The target is the Exosporium leader peptide from Bacillus.

Target sequence: MSRYKKEPHIPFQCLIPLPESGTTGNTGLESAFRAIKTTDQSVSANVLSIITFETIEFDLNNEYDRTSTFSPQQDGVYLIIAAVTFEPTDISVNYVTQALISVNNSFIAGSDNFMGGNSGFLNAVNPSTIVQLQAGDVVRISASSSVAGQFLAVLSHFEVTRLPSPASNPSSPITISPSKINKQTFDKKL

Starting minibinder sequence: NTKPITPEDLALALQQGRQLAEMSLAFDPDLAKEPILPFVMVDEHGETYTYYFDNETGEDSVVKH

The predicted pose of the binder on its target:
Amino acid sequence: MSRYKKEPHIPFQCLIPLPESGTTGNTGLESAFRAIKTTDQSVSANVLSIITFETIEFDLNNEYDRTSTFSPQQDGVYLIIAAVTFEPTDISVNYVTQALISVNNSFIAGSDNFMGGNSGFLNAVNPSTIVQLQAGDVVRISASSSVAGQFLAVLSHFEVTRLPSPASNPSSPITISPSKINKQTFDKKL
Amino acid sequence: NTKPITPEDLALALQQGRQLAEMSLAFDPDLAKEPILPFVMVDEHGETYTYYFDNETGEDSVVKH
Repeated sequence: MSRYKKEPHIPFQCLIPLPESGTTGNTGLESAFRAIKTTDQSVSANVLSIITFETIEFDLNNEYDRTSTFSPQQDGVYLIIAAVTFEPTDISVNYVTQALISVNNSFIAGSDNFMGGNSGFLNAVNPSTIVQLQAGDVVRISASSSVAGQFLAVLSHFEVTRLPSPASNPSSPITISPSKINKQTFDKKL
Repeated sequence: NTKPITPEDLALALQQGRQLAEMSLAFDPDLAKEPILPFVMVDEHGETYTYYFDNETGEDSVVKH
């Protein structure tokens, strides 16, 4: 008595697009960095401070100033990730910690976390965003807490990477015809 | 006790302070009951600035410490 083996049938209709004329691909230098915080940073309640990340793990395009500031060397679209951990001086209080991403001193993204007193946990705040940057832009992380304490070295980091982009001279823009919006008549004569 | 502020630093501190005030008032509208809102900021050089928003007049200012 033979056992039936049912082989999976995967009907692949492979539509291989024709190669585009001209060059496509990443036209920029690889850009990625990661820095970590290695010194605790004391703060007073409700003071918004630029956070320092003192130790570079890697910086592929030499775009981080070894203190606080990422400045891209190329125009492009970038992923920005940060983590800032906080410990209050008085662990018994309720508080809120906020971390913000700025570009050229304008806050463009942020995160905040409430922490209840005597929780037994550190407060880690993790803002992130994808943003278009120009060469020379100034990217920094700022943070504050509603109570005095320290921004800790533990688990605090700052990373930026440039996302892949098409060639700087697009070979053919995709023409999107404006969709014809059917105007539905909602007039009801009463 | 105030120190002179450069026009460039003034513009940057006003930009950040205005955004902080806008976000704070959106989050906690009861802040509009205070006559003046202070926002303390420390820059990348460790210099301290206070942005003031006057809820009564709508005017603002910055002091460098």

All structures and binding outcomes described here are computed predictions, and none comes from an experiment.

## Design 1: L12F and D43E

In the starting binder, our first parent, L12 on helix 1 rests against the target's N105, and D43 on strand 1 grazes the target's I50. Replacing them with L12F and D43E is strongly disfavored by the calculation. The model cannot place this binder reliably, so there are no new contacts to inspect. The aromatic ring may be too bulky beside N105, but either replacement could be responsible, and neither is kept.

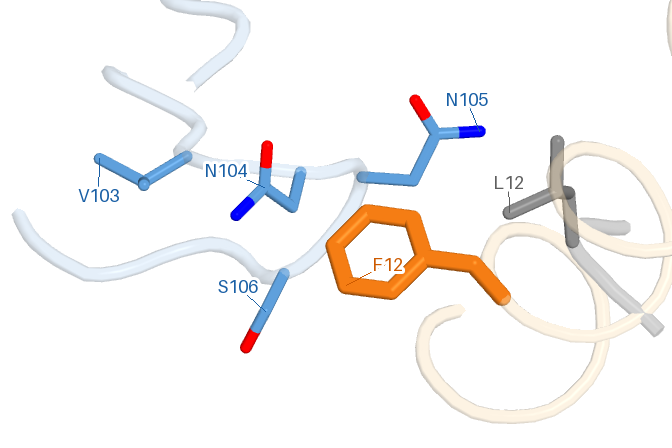
L12F laid onto the parent's pose near target V103, N104, N105 and S106, with the old side chain in gray, the new one in orange and target residues in blue. Here and below, any dashes link polar atoms that lie close in one sampled model; some don't hold up in repeat predictions, and the text doesn't count them.

## Design 2: M41S and V42L

Both replacements fall on strand 1. The binder's M41 only brushes target L48, while V42 makes backbone hydrogen bonds with target L48 and I50 and lies against S49. The design comes out far behind in the prediction and is dropped. No dependable binding arrangement emerges. Valine's branched side chain suits a strand, so leucine may disturb the pairing with the target, although serine at 41 could also weaken the strand.

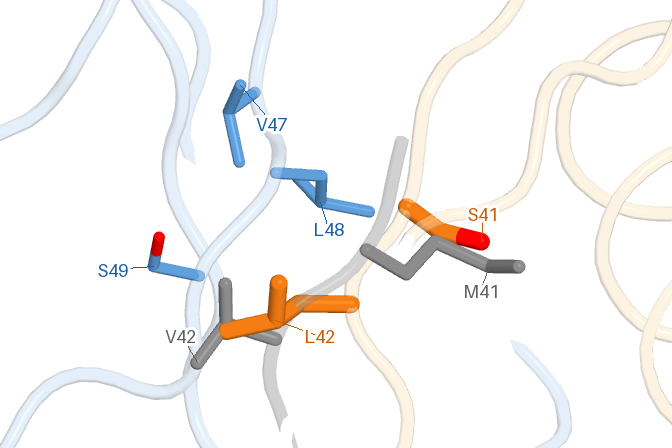
V42L and M41S with target V47, L48 and S49.

## Design 3: Q16R and L20V

On helix 1, the binder's Q16 touches target N105 and F107, and its L20 touches target L48 and F107. With Q16R and L20V, the binder is much less likely to bind, by the model, and the parent stays. Its position on the target becomes uncertain. Valine may be too short to cover this hydrophobic patch, or arginine may bring an unwelcome charge to its edge.

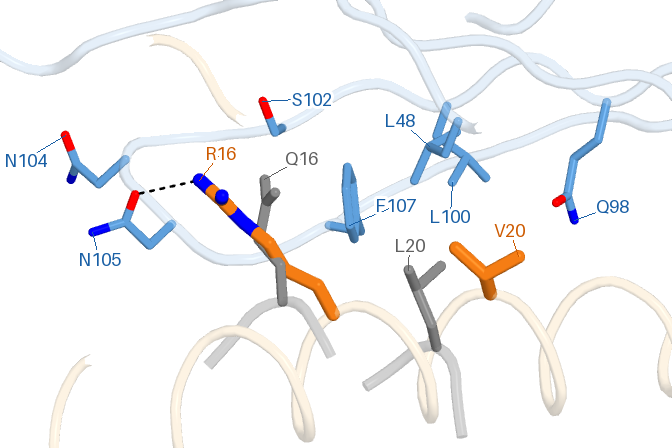
L20V and Q16R with target residues including L48, L100, N105 and F107.

## Design 4: F27R

F27R swaps an aromatic residue on helix 1, which has no lasting contact with the target, for a charged one. The design is favored by the calculation and becomes the parent.

R27 makes no lasting contact either. The binder shifts on the target, and its E44 stops packing against target R140. Arginine may suit a solvent-facing position better than phenylalanine, but the contacts do not explain the gain.

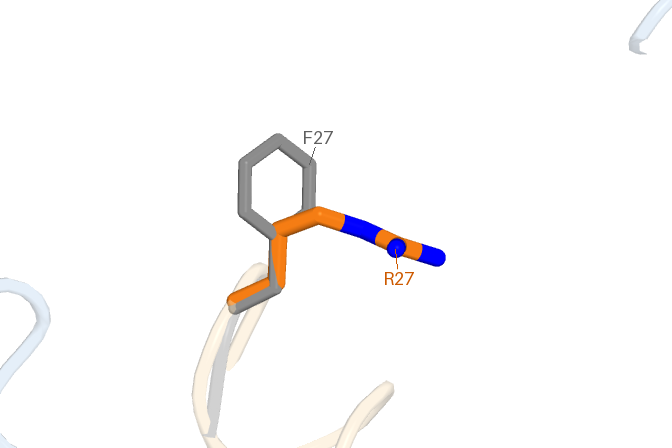
F27R with the old binder laid onto the new pose and no target residue near enough to draw.

## Design 5: R18Q and E56H

The binder's R18, on helix 1, skims target P178 and I181, and its loop residue E56 skims target K183. Making R18Q and E56H leaves predicted binding about level, so the parent is retained. The pose moves, and neither new residue holds a contact, which suggests that those glancing touches contribute little.

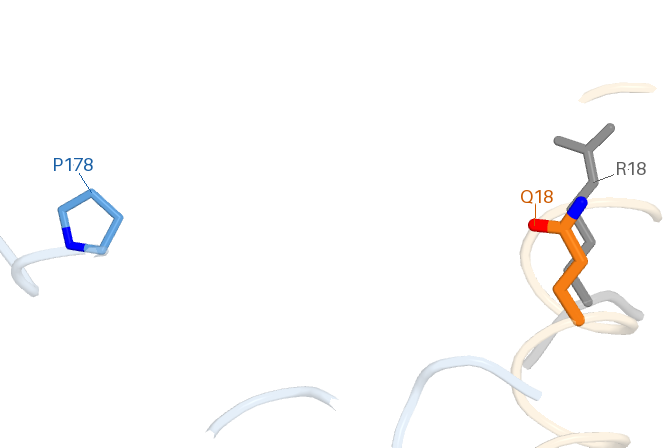
R18Q beside target P178.

## Design 6: Q15L and Q19T

These replacements remove two glutamines from helix 1. Q15 hydrogen-bonds to the backbone of target N104 and leans on N105, while Q19 lies against target F107 and hydrogen-bonds to its backbone. The pair is predicted to destabilize the complex severely and is discarded.

The model finds no convincing placement. Leucine's side chain cannot form hydrogen bonds, and threonine has less reach than glutamine, so lost bonds to the target backbone are a plausible cause. How much each position contributes is unresolved.

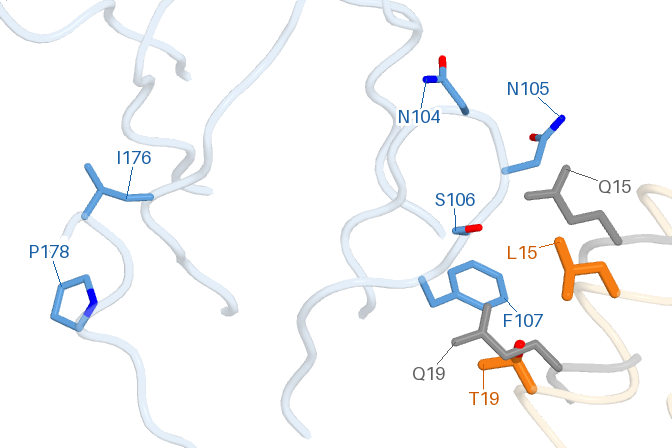
Q15L and Q19T with target N104, N105, S106, F107, I176 and P178.

## Design 7: D9E and L12D

D9E lengthens a helix 1 residue that stays clear of the target, and L12D puts an acid in place of the leucine resting on target N105. This design is predicted to bind more tightly, and both replacements join F27R in the parent.

E9 remains out of contact, while D12 still touches N105 and now hydrogen-bonds to it. A carboxylate can accept a hydrogen bond from an asparagine amide, which leucine cannot do. That makes L12D the likelier contributor, though it is not tested alone.

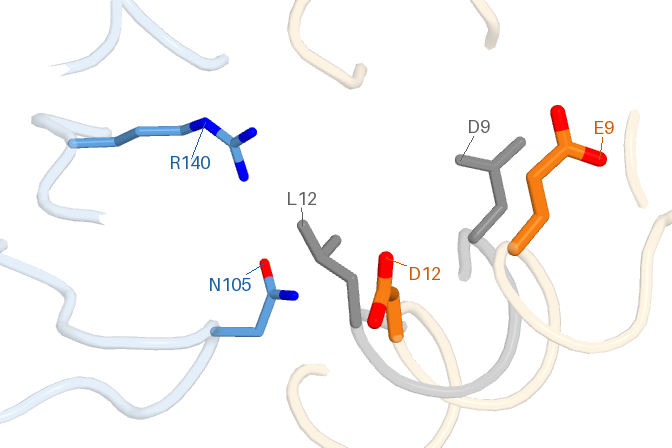
L12D and D9E with target N105 and R140.

## Design 8: Q16L and E44M

In this parent, Q16 on helix 1 hydrogen-bonds to target N105 and sits against both N105 and F107. The binder's loop residue E44 contacts target I50 and R140, forming a salt bridge with the arginine. Q16L and E44M together come out ahead in the prediction, and both are carried forward.

L16 keeps the packing against N105 and F107, and M44 lies across target I50, T67 and R140. Nearby, the binder's Q15 gains a hydrogen bond to target S106, and its Q19 gains one to the backbone of N105. Better hydrophobic packing and a better-seated helix may outweigh the lost polar bonds, but this design alone cannot divide the credit.

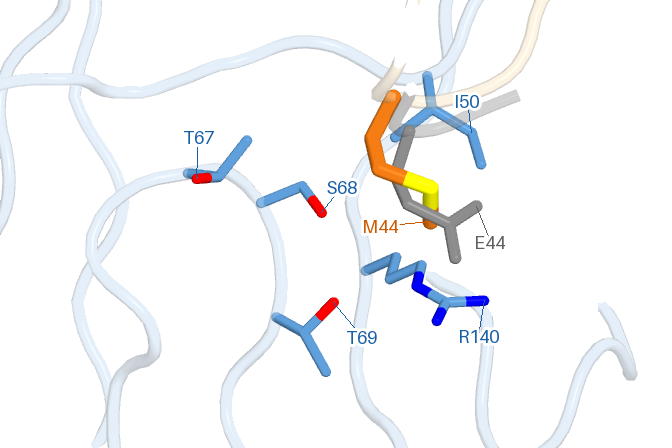
E44M with target I50, T67, S68, T69 and R140.

## Design 9: D12E and Q19L

On helix 1, D12 hydrogen-bonds to target N105. Q19 bonds to the target backbone at N105 and F107 and presses against S106 and F107. With D12E and Q19L, the design is predicted to bind far more weakly and is set aside.

There is no trustworthy pose to examine. As in design 6, position 19 loses its amide, which points to a need for those backbone bonds. The longer acid at 12 could also miss its partner.

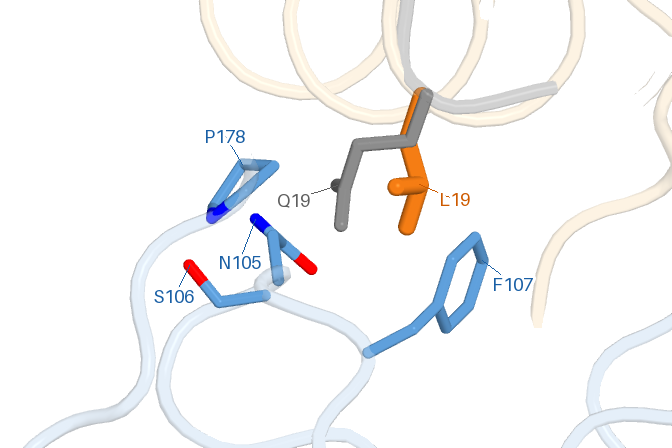
Q19L laid onto the parent's pose, with target N105, S106, F107 and P178.

## Design 10: Q15H and G58N

The binder's Q15 now hydrogen-bonds to target S106 and to the backbone of N104 and N105, while resting against N105. Its G58, on strand 3, has no regular target partner. Q15H with G58N is disfavored by the calculation, and the parent stands.

In a shifted pose, H15 preserves the contacts with N105 and S106 but loses the bond to N104. The stiffer ring may be unable to reach that backbone, though replacing a glycine could separately strain the binder's fold.

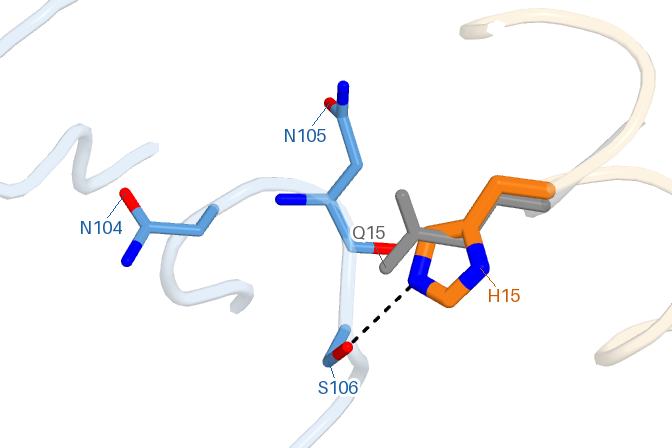
Q15H with target N104, N105 and S106.

## Design 11: M23Y

M23Y replaces the helix 1 methionine that lies against target F107. This single replacement falls far behind the parent in the prediction and is not kept.

Y23 leaves F107 to touch and hydrogen-bond with target Q98. Along the helix, the binder's D12, Q15 and Q19 all lose their hydrogen bonds to target N105. The large, rigid ring probably pushes the helix out of its seat, so a new local bond comes at the cost of a wider network.

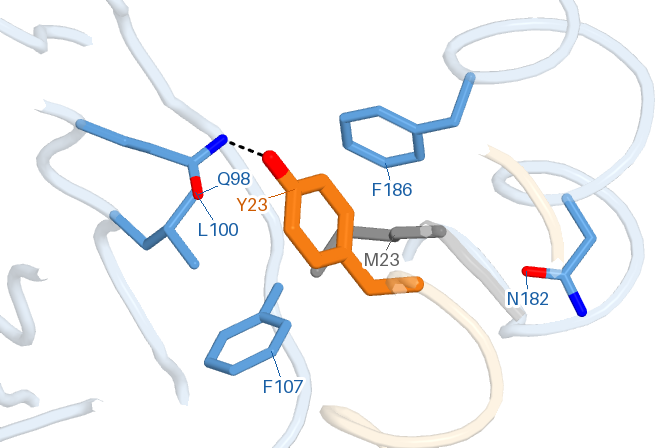
M23Y with target Q98, L100, F107, N182 and F186.

## Design 12: F53Y

F53Y adds a hydroxyl to a strand 2 residue with no persistent target contact. The prediction is essentially unchanged, and the parent keeps its phenylalanine. Y53 finds no partner on the target either, so the hydroxyl seems to have nothing to add.

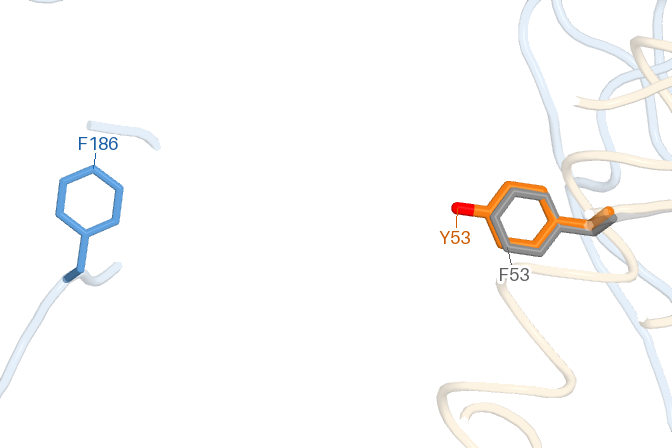
F53Y with target F186.

## Design 13: Q15K

Q15K alone replaces the helix 1 glutamine that bonds to target S106 and the backbone of N104 and N105. By the model, this design is about as likely to bind as the parent, which stays in place.

K15 gives up the backbone bond to N105 but still touches that residue, and it keeps the bonds to N104 and S106. Alongside the histidine and leucine designs, this suggests that position 15 suits a long, flexible hydrogen-bond donor able to reach N104.

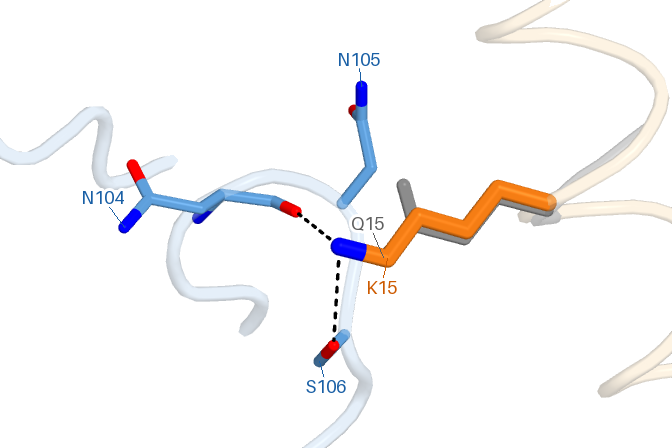
Q15K with target N104, N105 and S106.

## Design 14: R18D and M41Y

In the current parent, R18 on helix 1 has no consistent target contact, and M41 on strand 1 lightly brushes target V47 and L48. R18D with M41Y is heavily disfavored by the calculation and goes no further.

The model cannot settle on a bound arrangement, and such faint original contacts do not explain the loss. Aspartate may weaken the helix, or tyrosine may crowd the strand. Design 2 also replaces M41 and falls far behind, hinting at a structural role for the methionine without isolating it.

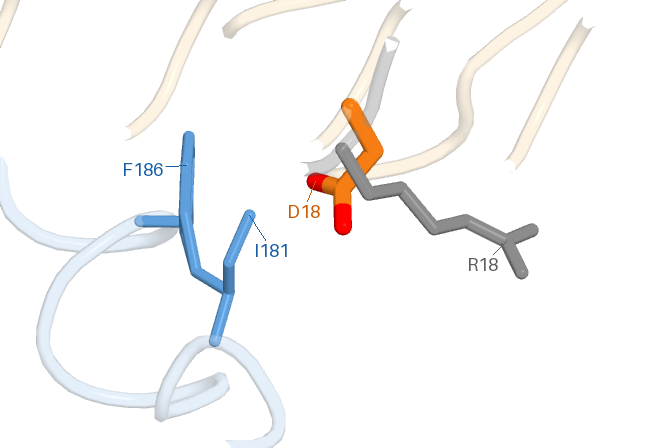
R18D laid onto the parent's pose, with target I181 and F186.

## Design 15: M44E and F53Y

M44E returns glutamate to the loop position where methionine touches target I50, T67 and R140, and F53Y again alters a residue outside the interface. The design comes out roughly even in the prediction, so the parent is unchanged.

E44 touches I50 and restores the salt bridge to R140, while Y53 stays out of contact. Since F53Y is neutral alone, position 44 appears to accept either broader packing or a charge pair. By inference, Q16L probably supplies most of the gain in design 8.

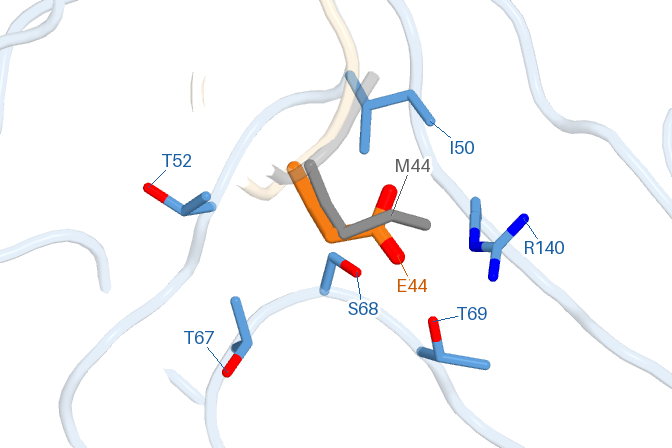
M44E with target I50, T52, T67, S68, T69 and R140.

## Design 16: D28N and E56K

D28N removes a negative charge and E56K reverses one, both at binder loop positions that make no sustained contact with the target. Predicted binding hardly moves, and neither replacement is adopted. The new residues also stay unengaged, suggesting that charge at these sites matters little.

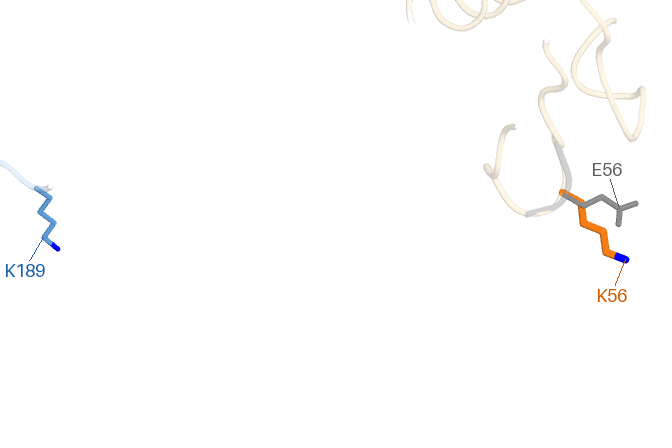
E56K with target K189.

## Design 17: A32S

A32S puts a small polar residue on helix 2, where alanine has no stable target contact. The calculation shows no real preference, and the parent remains. The pose shifts, but S32 picks up no contact, consistent with a position that contributes little to the interface.

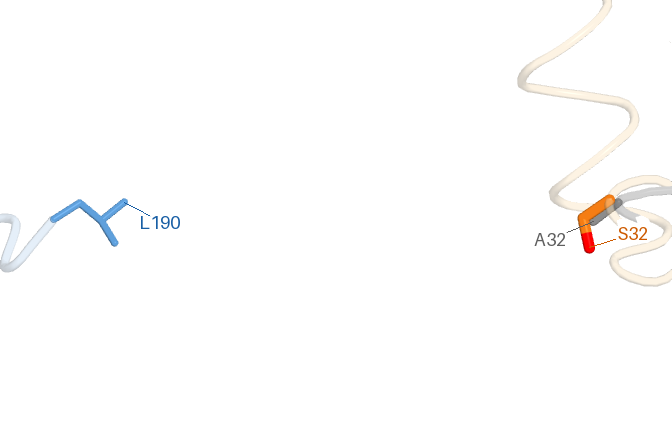
A32S with target L190.

## The final design

The best design overall is design 8, which carries D9E, L12D, Q16L, F27R and E44M. It is predicted to bind far more tightly than the start, and its interface is modelled with confidence.

Final sequence: NTKPITPEELADALQLGRQLAEMSLARDPDLAKEPILPFVMVDMHGETYTYYFDNETGEDSVVKH

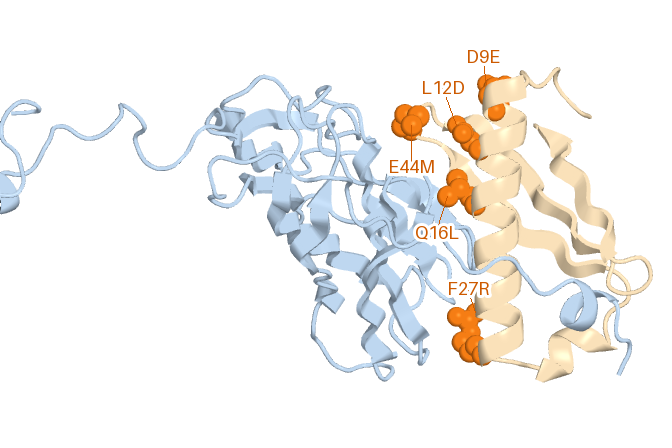
The whole final complex, with the target in pale blue, the binder in pale orange and side chains that differ from the start as orange spheres.

## What this target wants

The predictions favor a binder helix that meets the target's N104 to F107 stretch with hydrogen bonds. That means aspartate at 12 for N105, glutamine or lysine at 15 for S106 and the N104 backbone, and glutamine at 19 for the backbone of N105 and F107. Beside these, they favor nonaromatic hydrophobic side chains around target F107: leucine at 16, methionine at 23, and leucine at 20, which also reaches target L48.

The other part of the modelled interface is a strand pairing. The binder's V40 and V42 bond to the target backbone along L48 to I50 and rest against V47 and S49. Just beyond them, either methionine or glutamate at 44 suits target I50 and R140. Away from the interface, arginine is favored over phenylalanine at binder position 27.

The clearest thing to avoid is tyrosine at binder position 23. The predictions also caution against removing the amide at 19, placing an aromatic ring at 12, combining arginine at 16 with a shorter residue at 20, and disturbing positions 41 to 43, although each of those warnings rests on paired replacements.